# Fitting a nanobody to a 3-keto-disaccharide hydrolase domain

The chemical problem here is a surface that mixes charged, polar and greasy groups at close quarters. Arginines, lysines and histidines lie among methionine, isoleucine and proline, spread over strands and loops. A binder has to cover the nonpolar parts without stripping water from polar groups that it cannot pair.

The target is a bacterial 3-keto-disaccharide hydrolase domain-containing protein, and the binder is a 120-residue nanobody (VHH). All structures and binding effects here are computed rather than measured, so they may be mistaken.

Target sequence: MNNHLKRRHFLRGAGALIALPALAVSSPLSAEEPAFESELFEAGTLVYSDDFDGELNRERWGTKGTEVEDGQLVVSQQFKNAEEAMEKLNRDHHLGLEPVTHLNKIPERFVCHLRYQFKKPGLTPGRPSFQIGHHMISLGIAAEGGHRVRLPNGTIFIEEDSAMALNEWIDLIIEYKKGTLVISVNGDSATYEDEGVTIINEKDQHGPRFTFKGGEGCRILFDSVRLWDCTE

Starting nanobody: QVQLVESGGGLVQPGGSLRLSCAASGFTLSDYIMSWVRQAPGEGFEWVSSISWFGDTDDGDSAKGRFTTSRDDAKNTLYLQMSNLQPEDTGVYYCATTVYIDGRMRFNSWGQGTQVTVSS

In silico complex, binder last:
Amino acid sequence: MNNHLKRRHFLRGAGALIALPALAVSSPLSAEEPAFESELFEAGTLVYSDDFDGELNRERWGTKGTEVEDGQLVVSQQFKNAEEAMEKLNRDHHLGLEPVTHLNKIPERFVCHLRYQFKKPGLTPGRPSFQIGHHMISLGIAAEGGHRVRLPNGTIFIEEDSAMALNEWIDLIIEYKKGTLVISVNGDSATYEDEGVTIINEKDQHGPRFTFKGGEGCRILFDSVRLWDCTE
Amino acid sequence: QVQLVESGGGLVQPGGSLRLSCAASGFTLSDYIMSWVRQAPGEGFEWVSSISWFGDTDDGDSAKGRFTTSRDDAKNTLYLQMSNLQPEDTGVYYCATTVYIDGRMRFNSWGQGTQVTVSS
């Protein structure tokens, strides 16, 4: 055996080797694509994914009091105090004194993964809460921990033992289709089946979106967001 | 026991202002969508405005530009600040818990109402 046979075998075998590695990398499975996991749906299409490592997606997020810092979306009040708010807005000083943002363009049927934290200095009346749809579904957080789900038909579910809490990172999963809501908090889930589970309101001028709101002096932090469209 | 008690009504001249209050007891206002609803003499009920769990408002045509709904969660009290009042605003003003059924507003628990009279 001479080095010509070894080199020709290696080069022709390397030719097949070269072609195979390139083709294997073209798979739709990327190391960065999050796995789809759902209690409600067998499949979903990832339509938004953000770790907040770059510029903020302004089509997805509101612009007031929002910035990206150290791989997190930080939501703060727009103005430092009532005097500044009155000066800038020339109206009711309550506007811009609470952190508020929206996650726009949520699908009719979805799974959303959030890793977020509501940071609150002390025990103020403002609670981390969010709203799905205009005046439709509300998730409220109790100061002592646990959460409430409020439906537009007046039904209220109370989850006193959930891990939903202030000043802690929460892995929140929301799954929605008309009539069914799943809320998972740090891996523990509850399913809400009720006719009042809807995000459609005839008065809505923006289309379905999440609204996150805190009290004066608070911050809302997001470490990651994943949104799947589960409409077939 | 659930109660809603409106107050702050009275007689005012055209162009005047009033602030109505609705004190709630037996439940937490911020757990419900709340509305102001009015009834003019000899008329049906007219929705004036609503406030969400978040404090976001929806205003009826009669309220836009003139009335402001707000809530003080610490006092469990709903407010309606009315300005530039006209004789057409005369009526009994109620606060009510509000739900949406089939995408339409319905009013569940009501207060006793407070009289607003706008007259020269």
């Amino acid at each position: 055996m001479n080095n010509h046979l070894k080199r020709r075998h290696f080069l022709r075998g390397a030719g097949a080797l070269i072609a195979l590695p390139a083709l294997a990398v073209s798979s739709p499975l990327s190391a960065e694509e999050p796995a789809f996991e759902s209690e409600l749906f067998e499949a979903g299409t990832l339509v938004y994914s953000d770790d907040f490592d770059g510029e903020l997606n302004r089509e997805r997020w509101g612009t007031k009091g929002t910035e990206v810092e150290d791989g997190q979306l930080v939501v703060s009040q727009q103005f430092k105090n009532a005097e500044e708010a009155m000066e800038k807005l020339n109206r009711d000083h309550h506007l811009g004194l609470e952190p508020v943002t929206h996650l726009n363009k949520i699908p009719e049927r979805f799974v959303c993964h959030l890793r977020y934290q509501f940071k609150k200095p002390g025990l103020t009346p403002g609670r981390p809460s969010f709203q799905i749809g205009h005046h439709m579904i509300s998730l409220g957080i109790a100061a002592e921990g646990g959460h409430r789900v409020r439906l537009p038909n007046g039904t209220i579910f109370i989850e006193e033992d959930s891990a939903m809490a202030l000043n802690e990172w929460i892995d929140l999963i929301i799954e929605y289709k008309k009539g069914t809501l799943v809320i998972s908090v740090n891996g523990d889930s509850a399913t809400y089946e009720d006719e009042g589970v809807t995000i459609i309101n005839e008065k809505d001028q923006h289309g379905p979106r999440f609204t996150f709101k805190g009290g004066e002096g608070c911050r809302i932090l997001f470490d990651s967001v994943r949104l799947w469209d589960c409409t077939e | 026991q659930v109660q809603l008690v409106e107050s702050g009504g009275g007689l005012v001249q055209p162009g005047g202002s009033l602030r109505l209050s609705c004190a709630a007891s037996g439940f937490t206002l911020s757990d419900y969508i709340m509305s102001w609803v009015r009834q003019a003499p000899g008329e049906g009920f007219e929705w004036v405005s609503s406030i969400s769990w978040f404090g976001d408002t929806d205003d009826g045509d009669s309220a836009k530009g003139r009335f402001t709904t707000s809530r003080d969660d610490a006092k469990n009290t709903l407010y309606l600040q009315m300005s530039n009042l006209q004789p057409e605003d005369t009526g009994v003003y109620y606060c009510a818990t509000t739900v949406y059924i089939d995408g339409r507003m319905r009013f569940n628990s009501w207060g006793q109402g407070t009289q607003v009279t706008v007259s020269s």

Numbering runs sequentially along each chain and follows no antibody scheme. Every mutation is made in the nanobody, on the current lead, which at first is the starting design.

## p.Ser30Asp and p.Phe54Asp

With p.Ser30Asp and p.Phe54Asp, predicted binding comes out stronger than for the starting design.

In CDR1, Ser30 only grazes target Arg150, whereas Asp30 forms a salt bridge with target Arg127. In CDR2, Phe54 lies against target Ser129, Phe130, Gln131, Thr211 and Lys213. Asp54 gives up much of that coverage but keeps the backbone hydrogen bond to Lys213 and adds a hydrogen bond to Gln131. Binder Ser52 also bonds to Gln131, while binder Arg104 loses its salt bridge with target Glu202.

Acidic side chains plausibly suit these basic surroundings, though this variant cannot divide the credit between them. Both are carried forward.

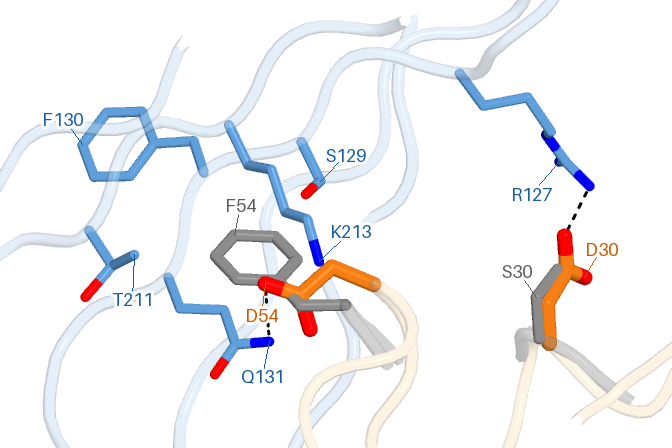
Close-up of p.Ser30Asp and p.Phe54Asp, with old side chains in gray, new ones in orange, and target residues including Arg127, Gln131 and Lys213 in blue. Here and below, any dashes link polar atoms that lie close in one sampled model; the text follows the consensus of the predictions, so the two can differ.

## p.Trp53Leu

Taken alone, the p.Trp53Leu variant is predicted to bind less tightly than the current lead.

Trp53 in CDR2 spreads across target Gln131, His135, Met136, Ser138 and Arg150, and leucine keeps only the Arg150 contact. Binder Asp31 moves its salt bridge from target Arg150 to Arg127, and both it and binder Tyr32 leave target Ile156. The broad indole probably fills a space that leucine cannot, so Trp53 stays.

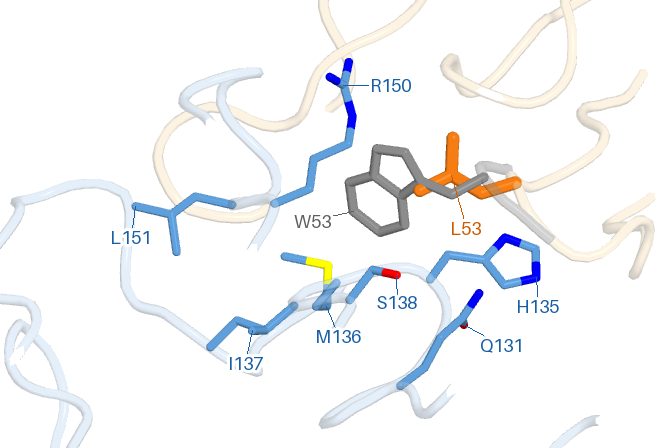
Position 53 with p.Trp53Leu, beside target Gln131, His135, Met136, Ser138 and Arg150.

## p.Asp58Glu and p.Arg104Leu

When p.Asp58Glu and p.Arg104Leu are modeled together, the complex is destabilized.

Asp58 in CDR2 hydrogen-bonds to target His134 and His135, while the longer glutamate merely brushes His135. In CDR3, Arg104 has only a marginal contact with target Glu202, and leucine makes no lasting contact. Binder Asp56 also loses its bond to His135, and framework Trp47 leaves target Lys203. An extra methylene may misplace the carboxylate, but the two mutations are not separated. Neither is kept.

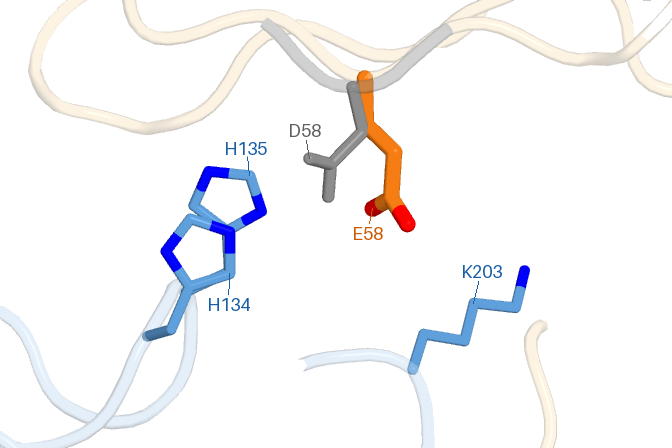
The p.Asp58Glu site, with target His134, His135 and Lys203.

## p.Tyr100Trp and p.Gly103Asp

Together, p.Tyr100Trp and p.Gly103Asp in CDR3 strongly disfavor predicted binding.

In the current lead, Tyr100 rests against target Met136, Pro152 and Asn201 and makes a backbone-to-backbone hydrogen bond with Pro152. Gly103 sits at the edge of target Glu202. The variant has no reliable bound arrangement, so its contacts cannot be read. A bulkier ring could crowd the site, or the new carboxylate could repel Glu202. Both mutations are dropped.

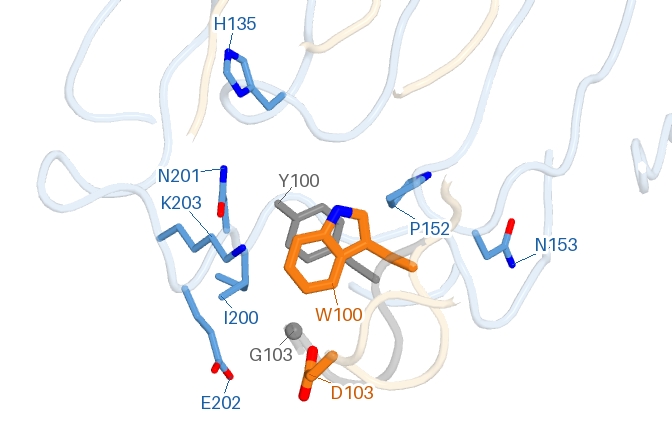
Close-up of p.Tyr100Trp and p.Gly103Asp near target Pro152, Asn201 and Glu202.

## p.Asp54Asn and p.Arg104Thr

Due to p.Asp54Asn and p.Arg104Thr, the predicted interaction is severely undermined.

Asparagine resembles Asp54 in shape but removes the negative charge beside target Gln131 and Lys213. Threonine removes the binder's positive charge near target Glu202. Either loss could matter, and with no dependable placement of the nanobody, the cause stays open. The current lead is unchanged.

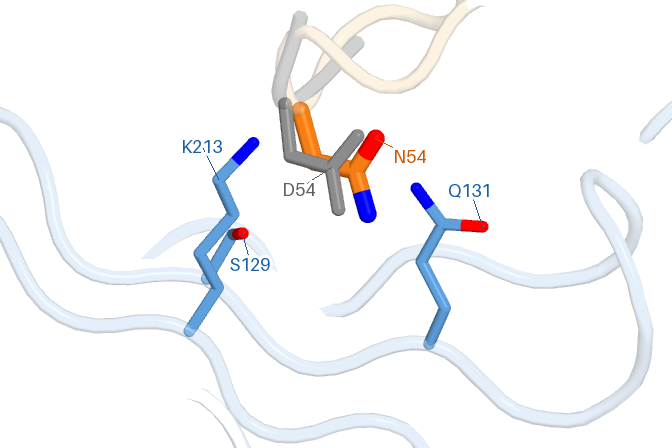
The p.Asp54Asn site, with the variant laid onto the earlier design's pose beside target Ser129, Gln131 and Lys213.

## p.Asp31Thr

With p.Asp31Thr, computed binding comes out weaker than for the current lead.

Asp31 in CDR1 forms salt bridges with target Arg148 and Arg150 and touches target Ile156. Neutral threonine hardly reaches Arg150, and binder Asp30 loses its bridge to target Arg127. New interactions appear, including binder Trp53 with target Ser138 and binder Asp56 with target Lys213, but evidently do not compensate. The arginines seem to need a countercharge, and Asp31 stays.

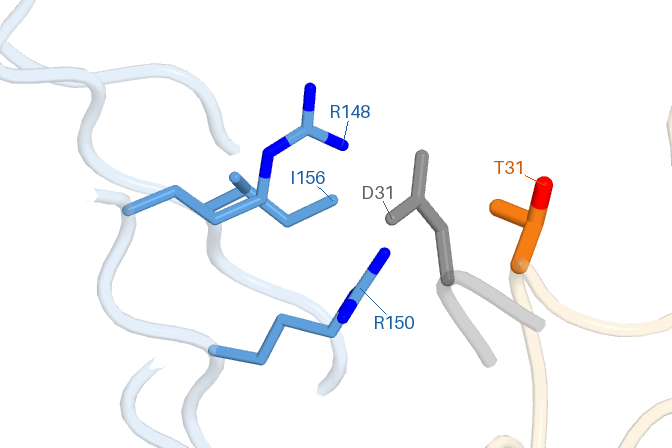
View of p.Asp31Thr with target Arg148, Arg150 and Ile156.

## p.Gly103Trp

On its own, the p.Gly103Trp variant is expected to bind far less tightly than the current lead.

This puts the largest side chain where CDR3 had none, next to the target loop carrying Glu202. No convincing complex emerges. The indole may lack room, or the binder loop may need a backbone shape that glycine adopts most easily. Gly103 is retained.

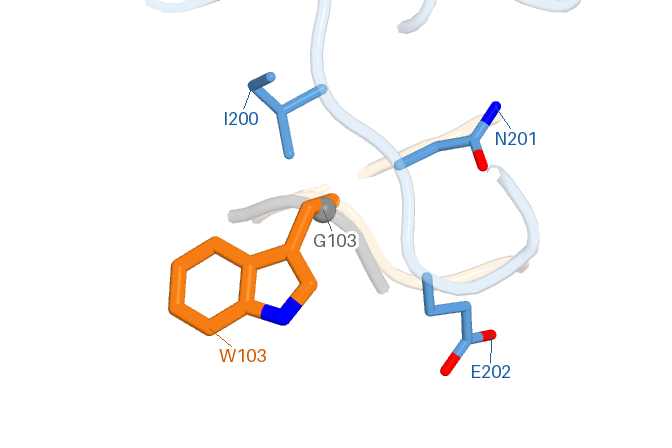
The p.Gly103Trp site beside target Ile200, Asn201 and Glu202.

## p.Val99Arg

When p.Val99Arg is modeled, the complex is greatly destabilized.

Val99 in CDR3 sits against target Asn153. Arginine replaces a compact, branched group with a long, charged one, and the nanobody's position becomes uncertain. Crowding or an unpaired charge is a reasonable guess, though there are no trustworthy contacts to check it against. Val99 stays.

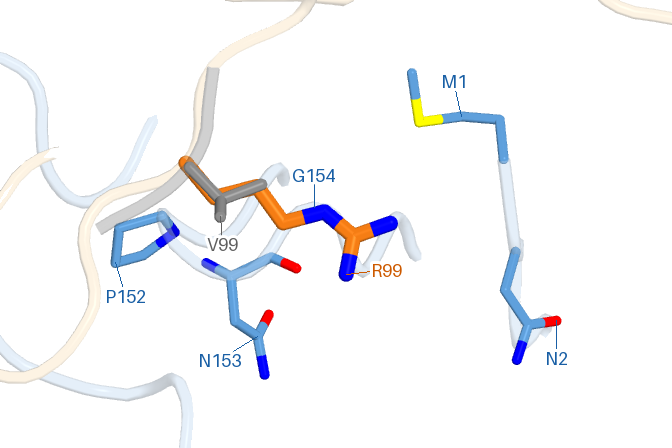
The p.Val99Arg variant laid onto the earlier design's pose, near target Pro152, Asn153 and Gly154.

## p.Asp56Gln

Within CDR2, p.Asp56Gln strongly disfavors binding in the prediction.

Asp56 lies against target His135 and hydrogen-bonds to it. Gln56 makes a backbone hydrogen bond to His135 and contacts target Thr211, and the nanobody shifts. Binder Asp58 loses its bond to His135, binder Trp53 leaves target Gln131, and binder Tyr32 leaves target Ile156. The short carboxylate apparently helps hold the wider interface in register, and it is kept.

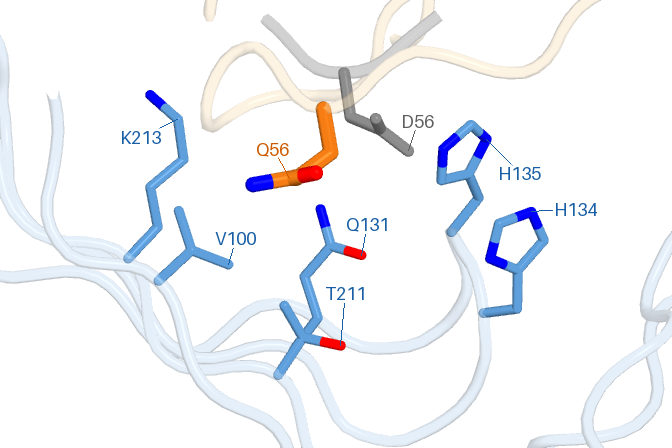
Close-up of p.Asp56Gln with target Gln131, His134, His135, Thr211 and Lys213.

## p.Asp30Ile

Due to p.Asp30Ile, the predicted interaction is reinforced.

Asp30's salt bridge with target Arg127 gives way to nonpolar contact between Ile30 and target Pro125. Elsewhere, binder Tyr100 loses its packing against target Pro152. An exposed salt bridge often earns little because water competes for both partners, so covering a proline ring may be the better use of this CDR1 position. This variant becomes the current lead.

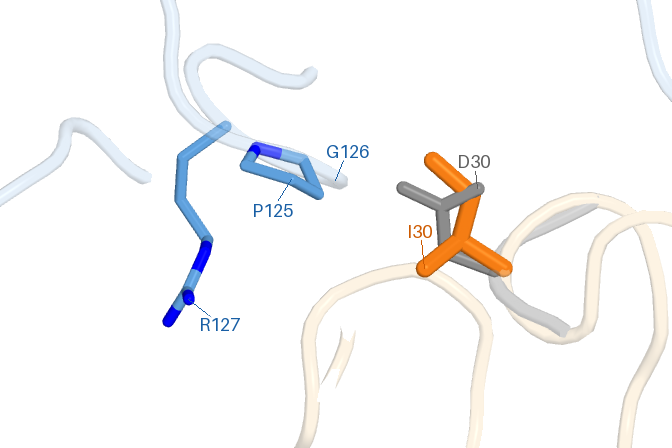
Position 30 with p.Asp30Ile, beside target Pro125, Gly126 and Arg127.

## p.Met105Glu

With p.Met105Glu, predicted binding comes out much weaker than for the current lead.

Met105 in CDR3 lies along target Lys203. Glutamate keeps that contact and adds a salt bridge, while binder Tyr100 trades target Asn201 for Pro152 and binder Trp53 gains target Ile137. These contacts do not explain so large a loss. The cost of dehydrating a carboxylate, or repulsion from target Glu202, might contribute. Met105 stays.

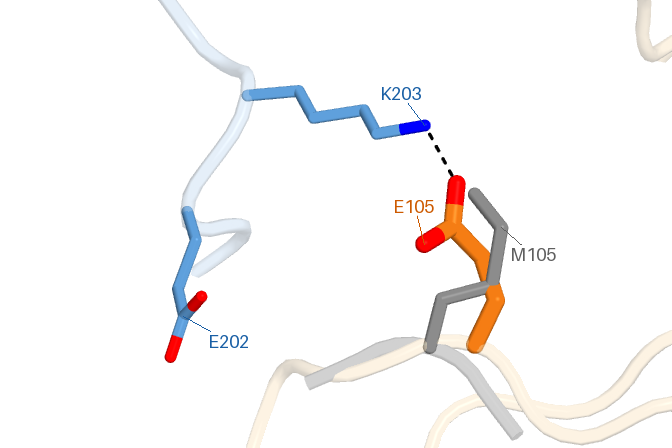
View of p.Met105Glu with target Glu202 and Lys203.

## p.Tyr100Phe

Taken alone, the p.Tyr100Phe variant is predicted to bind far less tightly than the current lead.

Only a hydroxyl is removed. Phe100 still contacts target Met136 and Asn201 and keeps the backbone bond to Pro152, but it now leans on Pro152 and no longer reaches target Lys203. Binder Tyr32 leaves target Ile156, while binder Asp54 and Asp56 gain salt bridges to target Lys213. The hydroxyl may suit the polar surroundings, although no hydrogen bond from it is evident and the size of the drop is unexplained. Tyr100 is retained.

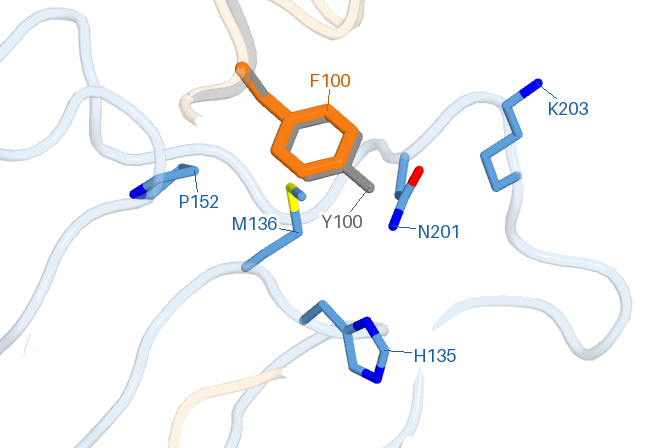
The p.Tyr100Phe site among target Met136, Pro152, Asn201 and Lys203.

## p.Gly103Ala

When p.Gly103Ala is modeled, the complex is destabilized.

In the current lead, Gly103 makes a backbone-to-backbone hydrogen bond with target Glu202. Alanine preserves it and adds contact with target Ile200, but binder Met105 loses target Lys203. Since a methyl costs something and tryptophan costs much more, tight space or backbone geometry probably favors glycine, which stays.

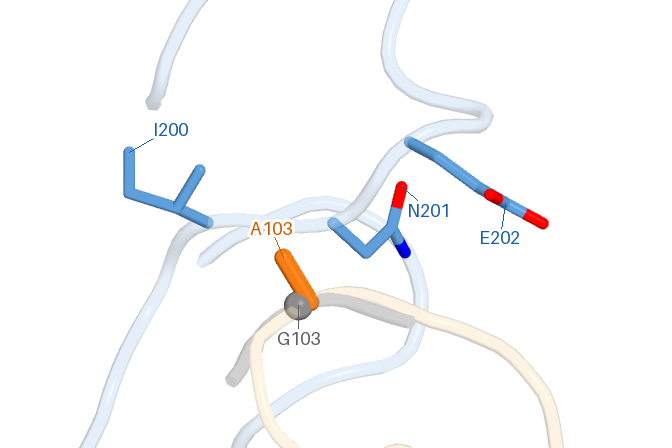
Close-up of p.Gly103Ala against target Ile200, Asn201 and Glu202.

## p.Asp54Phe

Within CDR2, the reversion p.Asp54Phe strongly disfavors predicted binding.

Phenylalanine again covers target Ser129, Phe130, Gln131, Thr211 and Lys213 and keeps the backbone bond to Lys213, but the hydrogen bond to Gln131 is gone. This isolates position 54 and shows that aspartate is preferred, at least alongside Ile30. The ring probably covers polar groups without satisfying them. A need for negative charge would also fit the earlier variant containing asparagine. Asp54 stays.

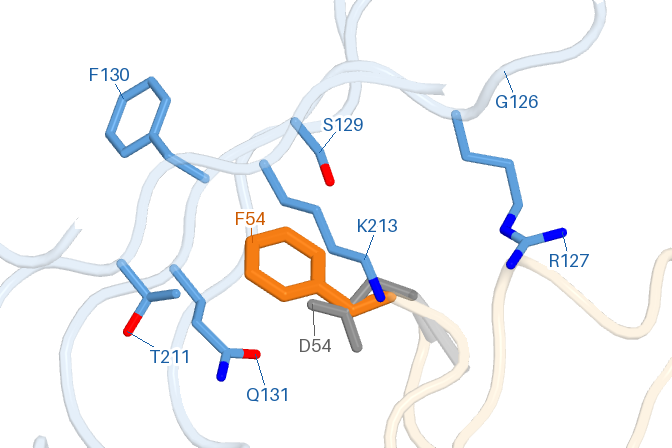
View of p.Asp54Phe with target Ser129, Phe130, Gln131, Thr211 and Lys213.

## p.Met105His

Due to p.Met105His, the computed interaction is greatly undermined.

A rigid, polar ring replaces the flexible chain that lies along target Lys203, and no credible binding geometry results. Together with the glutamate outcome, this suggests that the position needs a pliable, nonpolar partner for the hydrocarbon part of the lysine. Met105 is kept.

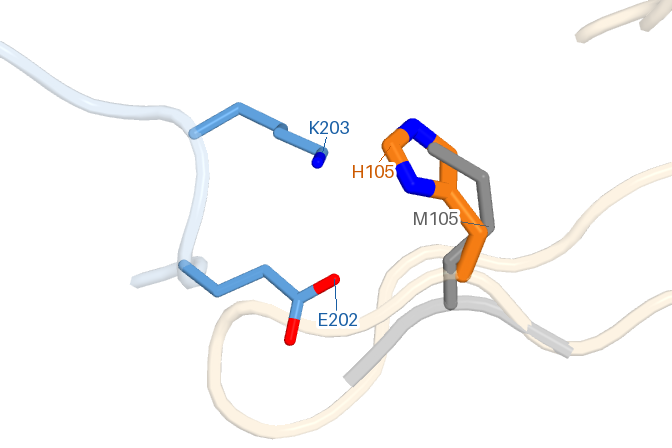
The p.Met105His variant laid onto the earlier design's pose, beside target Glu202 and Lys203.

## p.Tyr100Leu and p.Ile101Val

With p.Tyr100Leu and p.Ile101Val, predicted binding comes out far weaker than for the current lead.

Leucine removes the ring that meets target Met136, Asn201 and Lys203, and valine shortens the side chain resting on target Asn153. The nanobody finds no well-defined placement. Losing tyrosine is a plausible cause given the phenylalanine result, but valine's share is unknown. Neither mutation is carried forward.

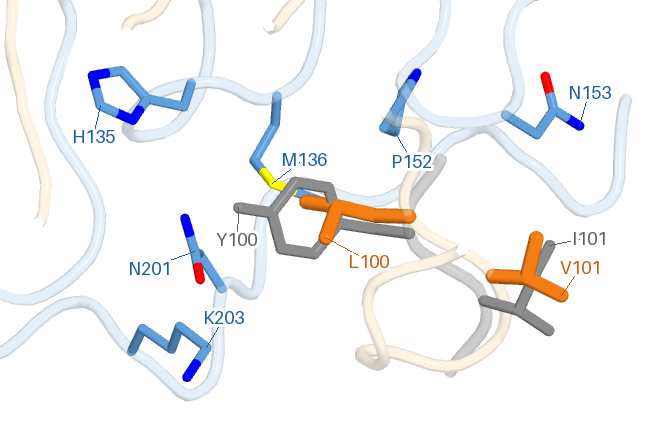
Close-up of p.Tyr100Leu and p.Ile101Val with target Met136, Pro152, Asn153, Asn201 and Lys203.

## The resulting nanobody

The best design overall differs from the start by p.Ser30Ile and p.Phe54Asp. Its predicted binding is far better than the starting design's, with moderate confidence in the modeled interface.

Final nanobody: QVQLVESGGGLVQPGGSLRLSCAASGFTLIDYIMSWVRQAPGEGFEWVSSISWDGDTDDGDSAKGRFTTSRDDAKNTLYLQMSNLQPEDTGVYYCATTVYIDGRMRFNSWGQGTQVTVSS

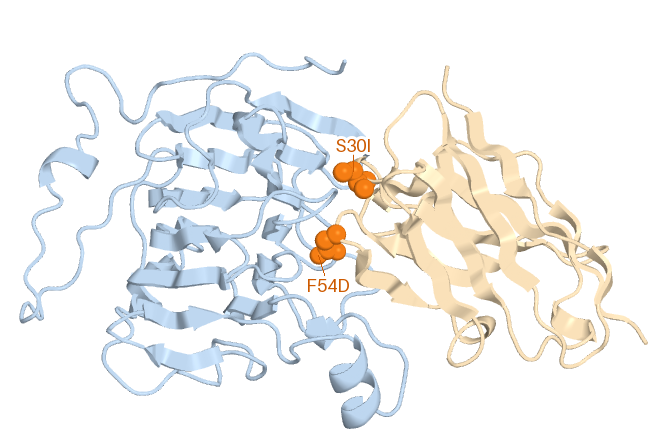
The whole final complex, with the target in pale blue, the binder in pale orange and the side chains that differ from the start as orange spheres.

## What this target wants from a binder

In CDR1, the predictions favor nonpolar Ile30 against target Pro125 and acidic Asp31 facing target Arg148 and Arg150. In CDR2, they favor the broad ring of Trp53 across target His135, Met136 and Arg150, with short carboxylates nearby: Asp54 at target Gln131 and Lys213, and Asp56 at target His135. Asp58 at target His134 and His135 fits that pattern, though it was changed only as part of a pair.

In CDR3, they favor compact Val99 at target Asn153, tyrosine with its hydroxyl at position 100, glycine at 103 against the backbone of target Glu202, and flexible, nonpolar Met105 along target Lys203.

The predictions argue against shrinking Trp53, neutralizing Asp31 or Asp56, and placing phenylalanine at 54, arginine at 99, a side chain at 103 or a polar group at 105. Counting interactions is a poor guide here, since predicted binding improves when position 30 gives up a salt bridge and falls sharply when position 105 gains one.